The target was the flagellar assembly factor FliW from Nautiliaceae: MKFLVKKPIPGFENISEVELQKIDDTFAILKDTDGNVLFTLVNPFILRNDYDFEVPADIKVLLDLNENSDIEVYSNVVMKEPITEAIVNFKAPFIFNKSNNTMAQVILENEGYLKIGDFVKE

The starting binder was this nanobody, numbered sequentially along its chain: QLQLVESGGGLVQAGGSLRLSCTASGSTSLMGWFRQGPGKEREFVAVILFVGDRTYYVDSVKGRFTISRDNAKNTLYLQMNSLKSEDTAVYYCAAQPLGDETGTAYWGKGTRVTVSS

Structure prediction before any mutation:
Amino acid sequence: MKFLVKKPIPGFENISEVELQKIDDTFAILKDTDGNVLFTLVNPFILRNDYDFEVPADIKVLLDLNENSDIEVYSNVVMKEPITEAIVNFKAPFIFNKSNNTMAQVILENEGYLKIGDFVKE
Amino acid sequence: QLQLVESGGGLVQAGGSLRLSCTASGSTSLMGWFRQGPGKEREFVAVILFVGDRTYYVDSVKGRFTISRDNAKNTLYLQMNSLKSEDTAVYYCAAQPLGDETGTAYWGKGTRVTVSS
Repeated sequence: MKFLVKKPIPGFENISEVELQKIDDTFAILKDTDGNVLFTLVNPFILRNDYDFEVPADIKVLLDLNENSDIEVYSNVVMKEPITEAIVNFKAPFIFNKSNNTMAQVILENEGYLKIGDFVKE
Repeated sequence: QLQLVESGGGLVQAGGSLRLSCTASGSTSLMGWFRQGPGKEREFVAVILFVGDRTYYVDSVKGRFTISRDNAKNTLYLQMNSLKSEDTAVYYCAAQPLGDETGTAYWGKGTRVTVSS
């Protein structure tokens, strides 16, 4: 499924269109159409039961979000061996509005990067 | 820099089989096959994740293609069975290095598969 990038992605500011490929309930792949970018993404809500945030007002405007929007949220994951050493970027999730095929990466002030092994133990 | 080298492409009759290989110069978190047919954009074919050998295929190849990897050799495989003329394309290996924080995609040069009727 292709999405228009509504806010430049840091480090990849020239990318205006991405494709999201869902792998299963946990993982997805994000790529650009030119093949410069390949991200492994994870559903952050499956990983952390306490993960929650309000979408910032500027992102709501950029993506034309309302209560009827069909939204998916993913975080970038840096895969490592063992998986407990993998690092999830909870600070900067990607928001995909499937209702209008737009996306943006948002920065959350109260979130950070966490190793999977540090929070799965609860 | 991760380097990827594909092999195994060639000319094959419809209904036939080919096995593609891709050797990476280092460990990967994700490896996959993409293809570009004549006059078409590059399209996803199959991917395998390091974690649990999770695989995903585009619908048009499900049941005919099998992706696999040999971690000891840093090698990705694509077994292509029951080949059709629409499978004619240049097949590209793509990978994300294990531990890579940049998101930069690495690609091989491609290997050509031609399926004749």

Every structure and outcome described here was predicted by computation, and none was measured.

The first mutant carried Phe50→Leu, at a binder position that rested against the target's Glu81. Predicted affinity was essentially unchanged, and the starting sequence remained the working design. Leucine kept the Glu81 contact, and binder Val51 gained one with target Phe27. The aromatic ring apparently offered nothing special beside this acidic residue.

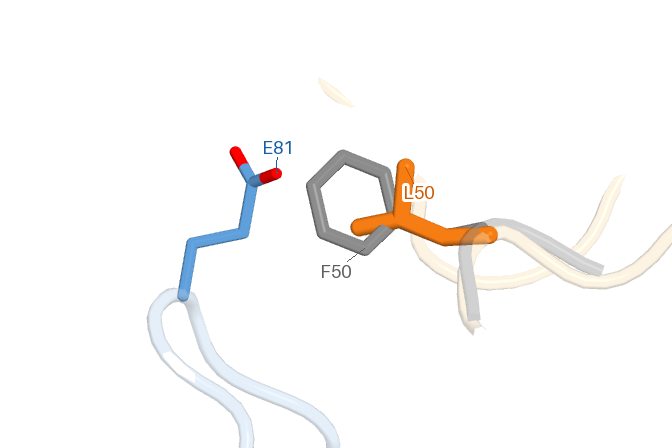
Phe50→Leu beside target Glu81, with the old side chain in gray, the new one in orange and the target in blue. Only one of the repeated predictions is pictured each time, with dashes for its possible hydrogen bonds; some don't hold up in repeat predictions, and the text doesn't count them.

Arg54→Phe/Gly99→Ile/Thr102→Ile came next. Arg54 had formed a salt bridge with FliW's Asp24 and lain against its Phe27, Gly99 had made a backbone hydrogen bond with its Met79, and Thr102 had grazed its Phe12 and Phe39. Predicted binding was far weaker, and the nanobody could not be placed reliably. Losing the salt bridge or crowding the backbone at position 99 were both plausible causes.

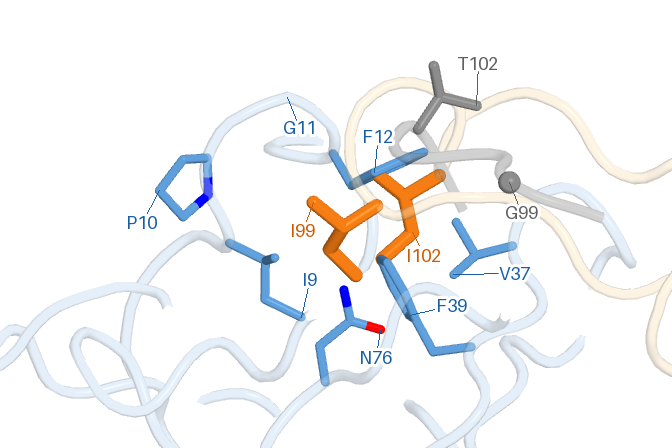
Gly99→Ile/Thr102→Ile laid onto the working design's pose, near target Phe12, Val37, Phe39 and Asn76.

In Leu98→Gly/Gly103→Met, the original leucine had contacted target Met79 and Lys80, while the glycine had hydrogen-bonded to the backbone of target Leu38. This mutant had much lower predicted affinity and no well-defined binding mode. Removing the leucine side chain may have cost hydrophobic contact, although neither replacement was tested alone.

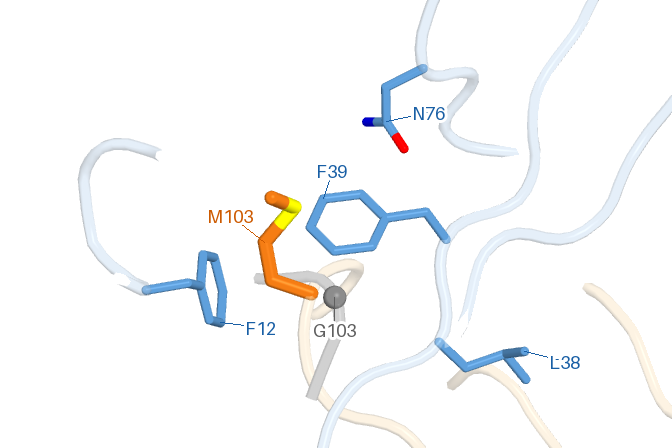
Gly103→Met with target Phe12, Leu38, Phe39 and Asn76.

Asp100→Leu changed a residue that only brushed the target's Val78. Predicted binding became much weaker, with no dependable placement on FliW. The marginal contact of the aspartate did not explain so large an effect.

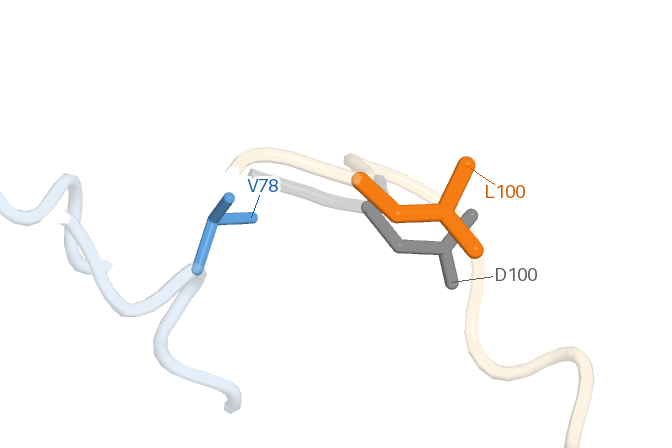
Asp100→Leu next to target Val78.

Gly99→Asn/Asp100→Trp/Gly103→Lys replaced that aspartate together with the two glycines bonded to the backbone of target Met79 and Leu38. Predicted affinity was far lower, and the geometry of the complex was uncertain. Three larger side chains may have distorted the loop that carried those bonds, but the loss could not be assigned to any one of them.

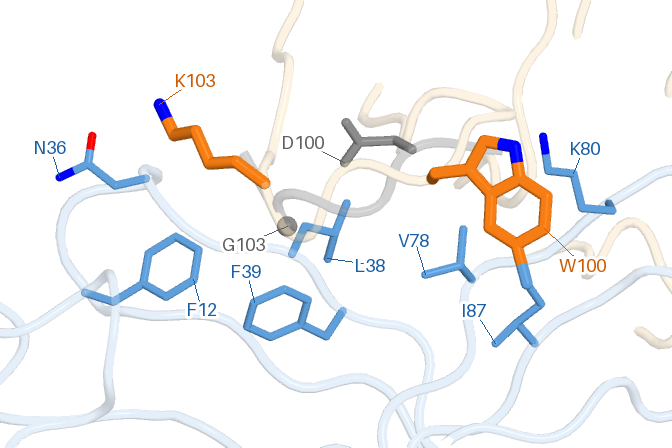
Asp100→Trp/Gly103→Lys among target residues including Phe12, Leu38, Phe39, Val78 and Lys80.

Gly103→His added a side chain where the only contact had been the backbone bond to target Leu38. Predicted binding was stronger, and this mutant became the working design. His103 preserved that bond, settled against FliW's Phe12 and Phe39, and hydrogen-bonded to its Asn76. A flat ring with polar nitrogens probably suited a patch where aromatic residues lay beside an amide.

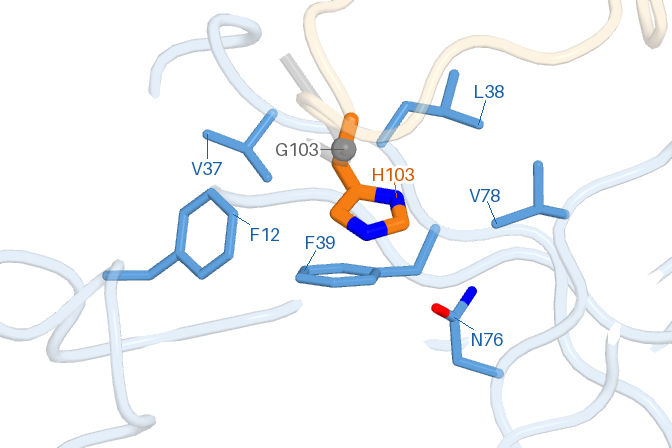
Gly103→His with target Phe12, Leu38, Phe39, Asn76 and their neighbors.

With His103 in place, Asp100→Tyr again altered the residue at the edge of target Val78. The result was much lower predicted affinity and no trustworthy model of the complex. As with leucine, direct contacts gave no explanation, though an effect on loop shape was possible.

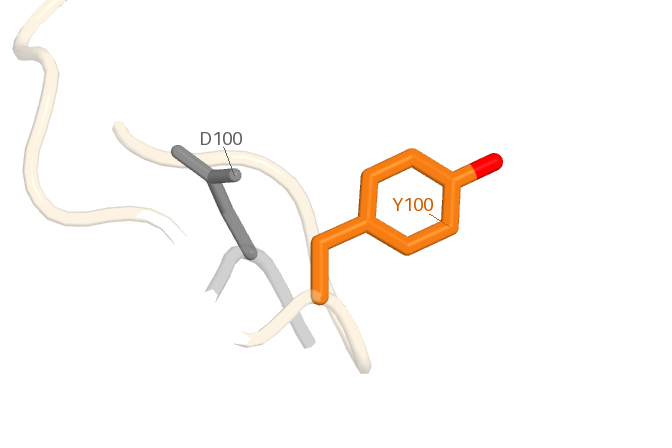
Asp100→Tyr, with no target residue near enough to be drawn.

Leu30→Thr/Thr102→Asn exchanged a leucine lying against target Ile29 and Leu38 and a threonine that skimmed target Phe12. Predicted affinity was higher, so both replacements were carried forward. Thr30 gave up Ile29, kept Leu38 and gained a hydrogen bond to target Thr40. Asn102 remained peripheral, while binder His103 now nestled against target Asn76. The new hydroxyl bond was an appealing explanation, but the replacements were not separated.

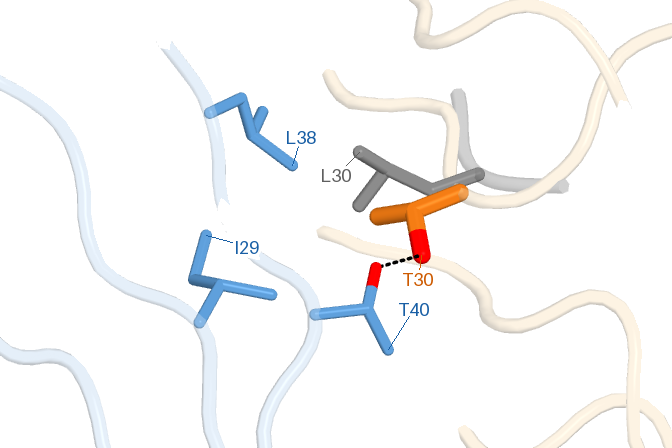
Leu30→Thr beside target Ile29, Leu38 and Thr40.

The next mutant was Asp100→Ser/Ala105→Pro. Asp100 still had only a glancing contact with target Val78, whereas Ala105 touched target Val37 and shared a backbone hydrogen bond with target Asn36. The pair gave stronger predicted binding and entered the working design. Ser100 stayed marginal, and Pro105 kept the Val37 contact without the hydrogen bond. Binder Phe34 moved from target Lys31 to Gly35, and binder Phe44 picked up Lys31. Binder Val47 and Glu101 lost their contacts with target Ile23 and Val78, respectively, and binder Glu41 approached the like-charged target Asp34. These mixed changes did not account for the gain, which might have come from proline stiffening the loop.

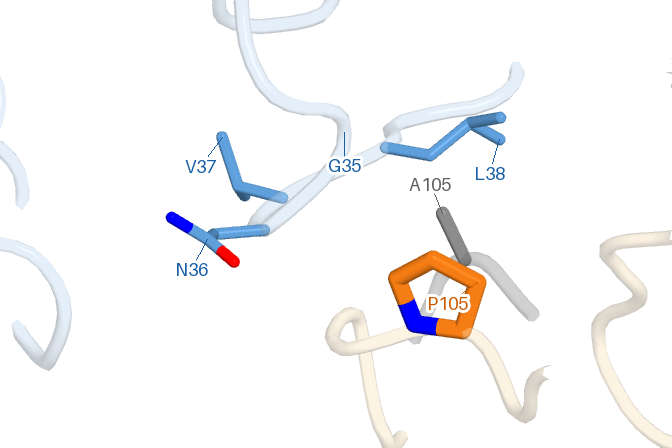
Ala105→Pro along the target segment from Gly35 to Leu38.

Phe50→Arg/Ser100→Met/Asn102→Thr involved the ring against target Glu81, the serine just reaching target Val78, and an asparagine by then lacking a persistent partner. Predicted affinity rose, and all three were adopted, restoring the original threonine at 102. Arg50 kept the Glu81 contact and added a salt bridge to it, while Met100 and Thr102 only grazed target Val78 and Leu38. Elsewhere, binder Arg42 hydrogen-bonded to target Asn36, and binder Ser29 and Glu101 regained target Met79 and Val78. Charge pairing was the likeliest benefit, though it was not isolated. The acceptance of methionine showed that position 100 did not simply exclude large or hydrophobic residues.

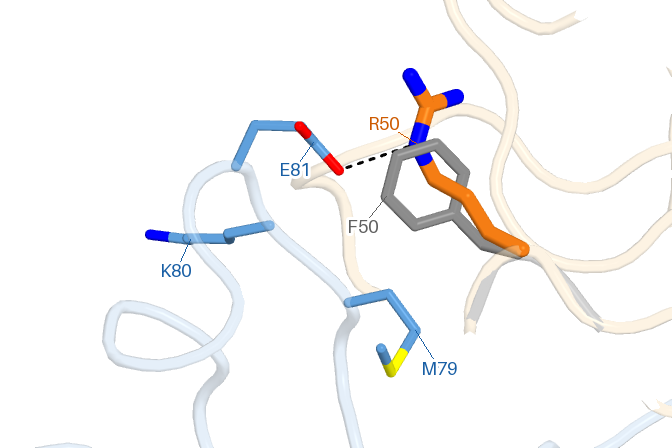
Phe50→Arg with target Met79, Lys80 and Glu81.

Arg54→Ile/His103→Gly/Thr104→Ile followed. On FliW, Arg54 had paired with Asp24 and leaned on Ile23 and Phe27, the His103 ring had met Phe12 and Phe39, and Thr104 had lightly touched Phe12 and Asn36. Binding was predicted to be far weaker, without a reliable docking arrangement. The simultaneous removal of a salt bridge and the histidine's ring contacts probably contributed.

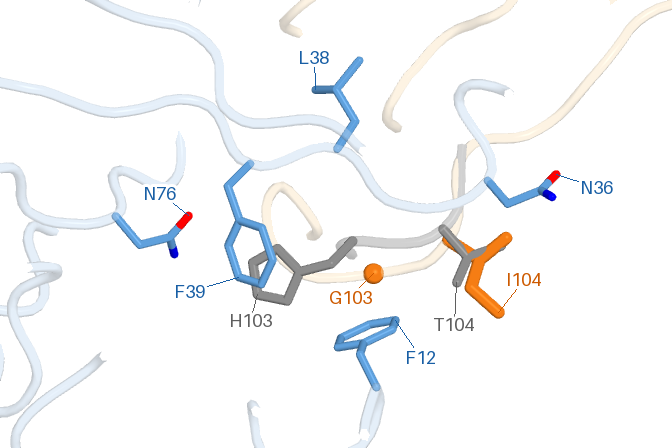
His103→Gly/Thr104→Ile laid onto the working design's pose, with target Phe12, Asn36, Leu38, Phe39 and Asn76.

In Leu49→Phe/Arg50→Lys/Tyr56→Phe, the leucine had sat among target Ile23, Phe27 and Ile29, the arginine had paired with target Glu81, and the tyrosine had covered target Gln21 and Ile23. Predicted affinity fell steeply, and no clear binding mode emerged. Each replacement was chemically conservative, so this surface may have depended on exact shape, with a ring at 49 being one possible source of crowding.

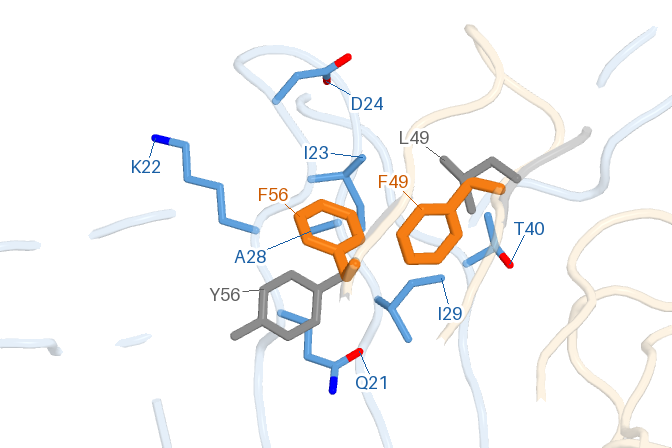
Leu49→Phe/Tyr56→Phe laid onto the working design's pose, near target Gln21, Ile23, Asp24 and Ile29.

Gln96→Phe replaced a side chain that lay against target Leu38 and hydrogen-bonded both to that residue's backbone and to target Thr40. Much weaker predicted binding resulted. The nanobody shifted on FliW, Phe96 found no lasting partner, binder Thr30 lost Leu38, and binder Pro105 lost target Asn36 and Leu38. This single replacement suggested that the glutamine amide held the binder in register through bonds that a bulkier, nonpolar ring could not make.

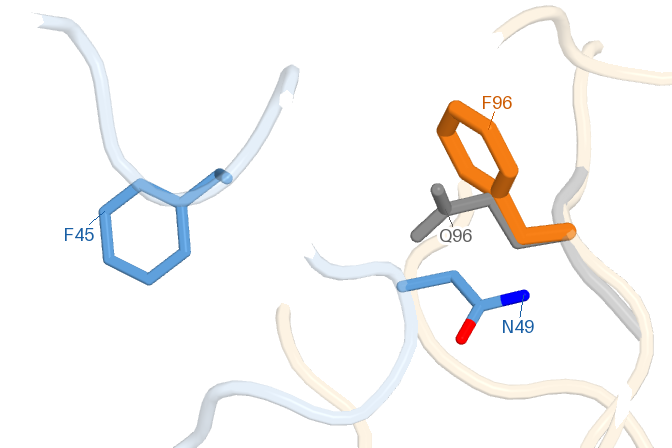
Gln96→Phe with the earlier binder laid onto the mutant's pose, showing target Phe45 and Asn49.

Thr30→Phe/Arg50→Glu changed the threonine that touched target Leu38 and bonded to target Thr40, along with the arginine bridged to target Glu81. Predicted affinity was far lower, and the binder's position was unresolved. Glutamate would be expected to repel Glu81, and phenylalanine brought bulk without a hydroxyl, so either could have been responsible.

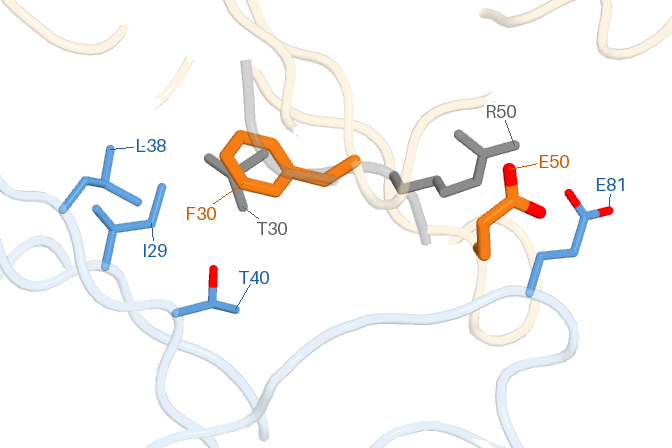
Thr30→Phe/Arg50→Glu with target Ile29, Leu38, Thr40 and Glu81.

Gln96→Thr/His103→Gln altered the glutamine bonded to target Leu38 and Thr40 and the histidine facing target Phe12 and Phe39. Predicted binding weakened greatly. Thr96 still touched Leu38 but made neither hydrogen bond, whereas Gln103 retained both phenylalanine contacts and the backbone bond to Leu38. Binder Phe34 lost target Gly35, and binder Arg42 and Pro105 lost target Asn36, although binder Glu101 gained a hydrogen bond to target Tyr113. The contacts suggested that threonine was too short at 96, without excluding a cost at 103.

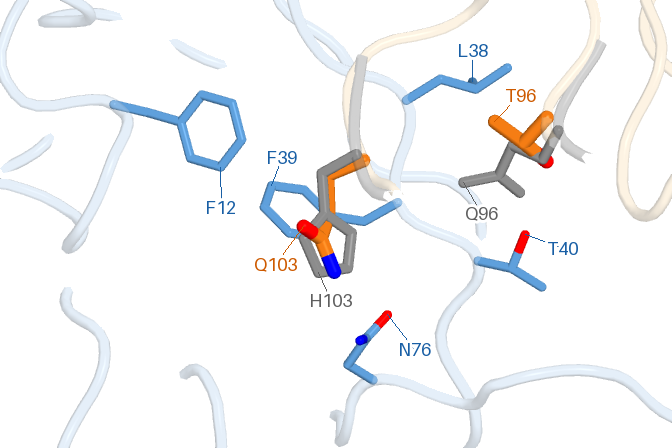
Gln96→Thr/His103→Gln with target Phe12, Leu38, Phe39, Thr40 and Asn76.

Leu98→Ile/His103→Arg paired a replacement of the same histidine with one of the leucine resting on target Met79 and Lys80. The mutant's predicted affinity was much lower. Ile98 scarcely reached Met79, and Arg103 only brushed the two phenylalanines and lost the backbone bond to target Leu38. Binder Phe34 and Arg42 also lost target Gly35 and Asn36. New hydrogen bonds from binder Tyr56 to target Gln21 and from binder Glu101 to the Met79 backbone did not compensate. Branching close to the backbone at 98 and a long charged chain at 103 may both have fitted poorly.

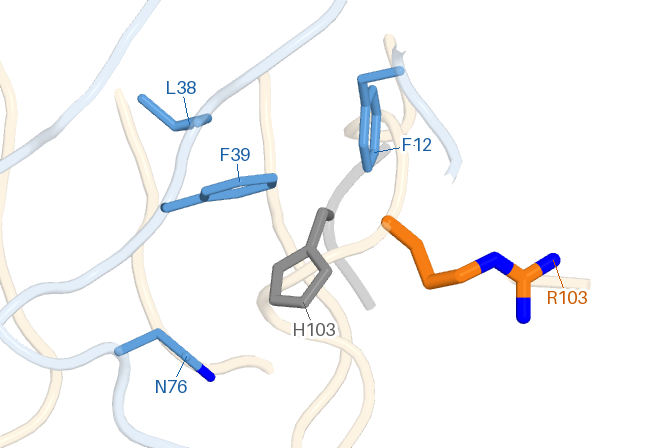
His103→Arg near target Phe12, Leu38, Phe39 and Asn76.

In Tyr56→His/Leu98→Trp, the tyrosine had contacted target Gln21 and Ile23, and the leucine target Met79 and Lys80. Predicted binding was far weaker, with no credible placement, and the working design was retained. Tryptophan may have been too large at 98, or histidine may have covered Ile23 less well.

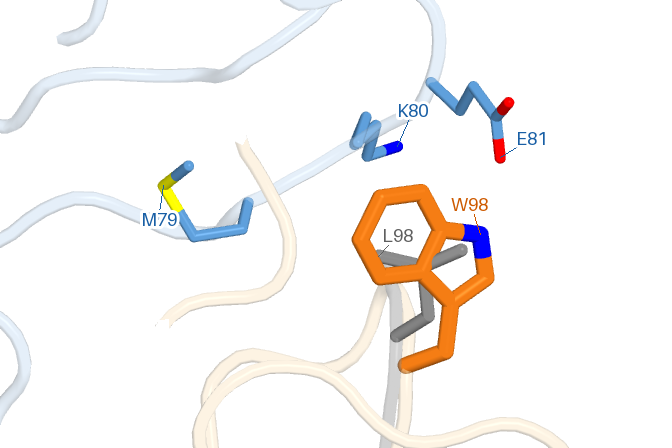
Leu98→Trp beside target Met79, Lys80 and Glu81.

The best design overall carried Leu30→Thr/Phe50→Arg/Asp100→Met/Gly103→His/Ala105→Pro, with a confidently modelled interface and far higher predicted affinity than the starting nanobody: QLQLVESGGGLVQAGGSLRLSCTASGSTSTMGWFRQGPGKEREFVAVILRVGDRTYYVDSVKGRFTISRDNAKNTLYLQMNSLKSEDTAVYYCAAQPLGMETHTPYWGKGTRVTVSS

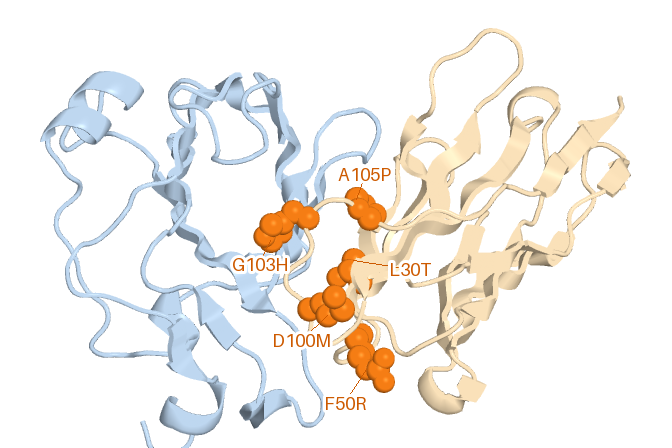
The final complex, with FliW in pale blue, the nanobody in pale orange and the side chains that differ from the start as orange spheres.

The predictions favored a binder that engaged FliW's strand from Leu38 to Thr40 with well-placed polar groups. Glutamine at binder position 96 bonded to the Leu38 backbone and to Thr40, and threonine at 30 also bonded to Thr40. Histidine at 103, the only gain isolated by a single replacement, joined a backbone bond to ring contacts with target Phe12 and Phe39.

Around that center, the favored binder kept Leu98 and Gly99 against target Met79, and Leu49 and Tyr56 on the largely hydrophobic surface around target Ile23. Its Arg50 and Arg54 answered the negative charges of target Glu81 and Asp24, and proline was accommodated at 105.

The predictions argued most directly against phenylalanine at 96 and leucine or tyrosine at 100, a position that was sensitive despite minimal contact, although it accepted serine and methionine in combinations. Less certainly, because the replacements came in groups, they disfavored a shorter residue at 96, an acid at 50, arginine at 103, extra bulk at 30, 49 or 99, and the loss of Arg54, Tyr56 or Leu98.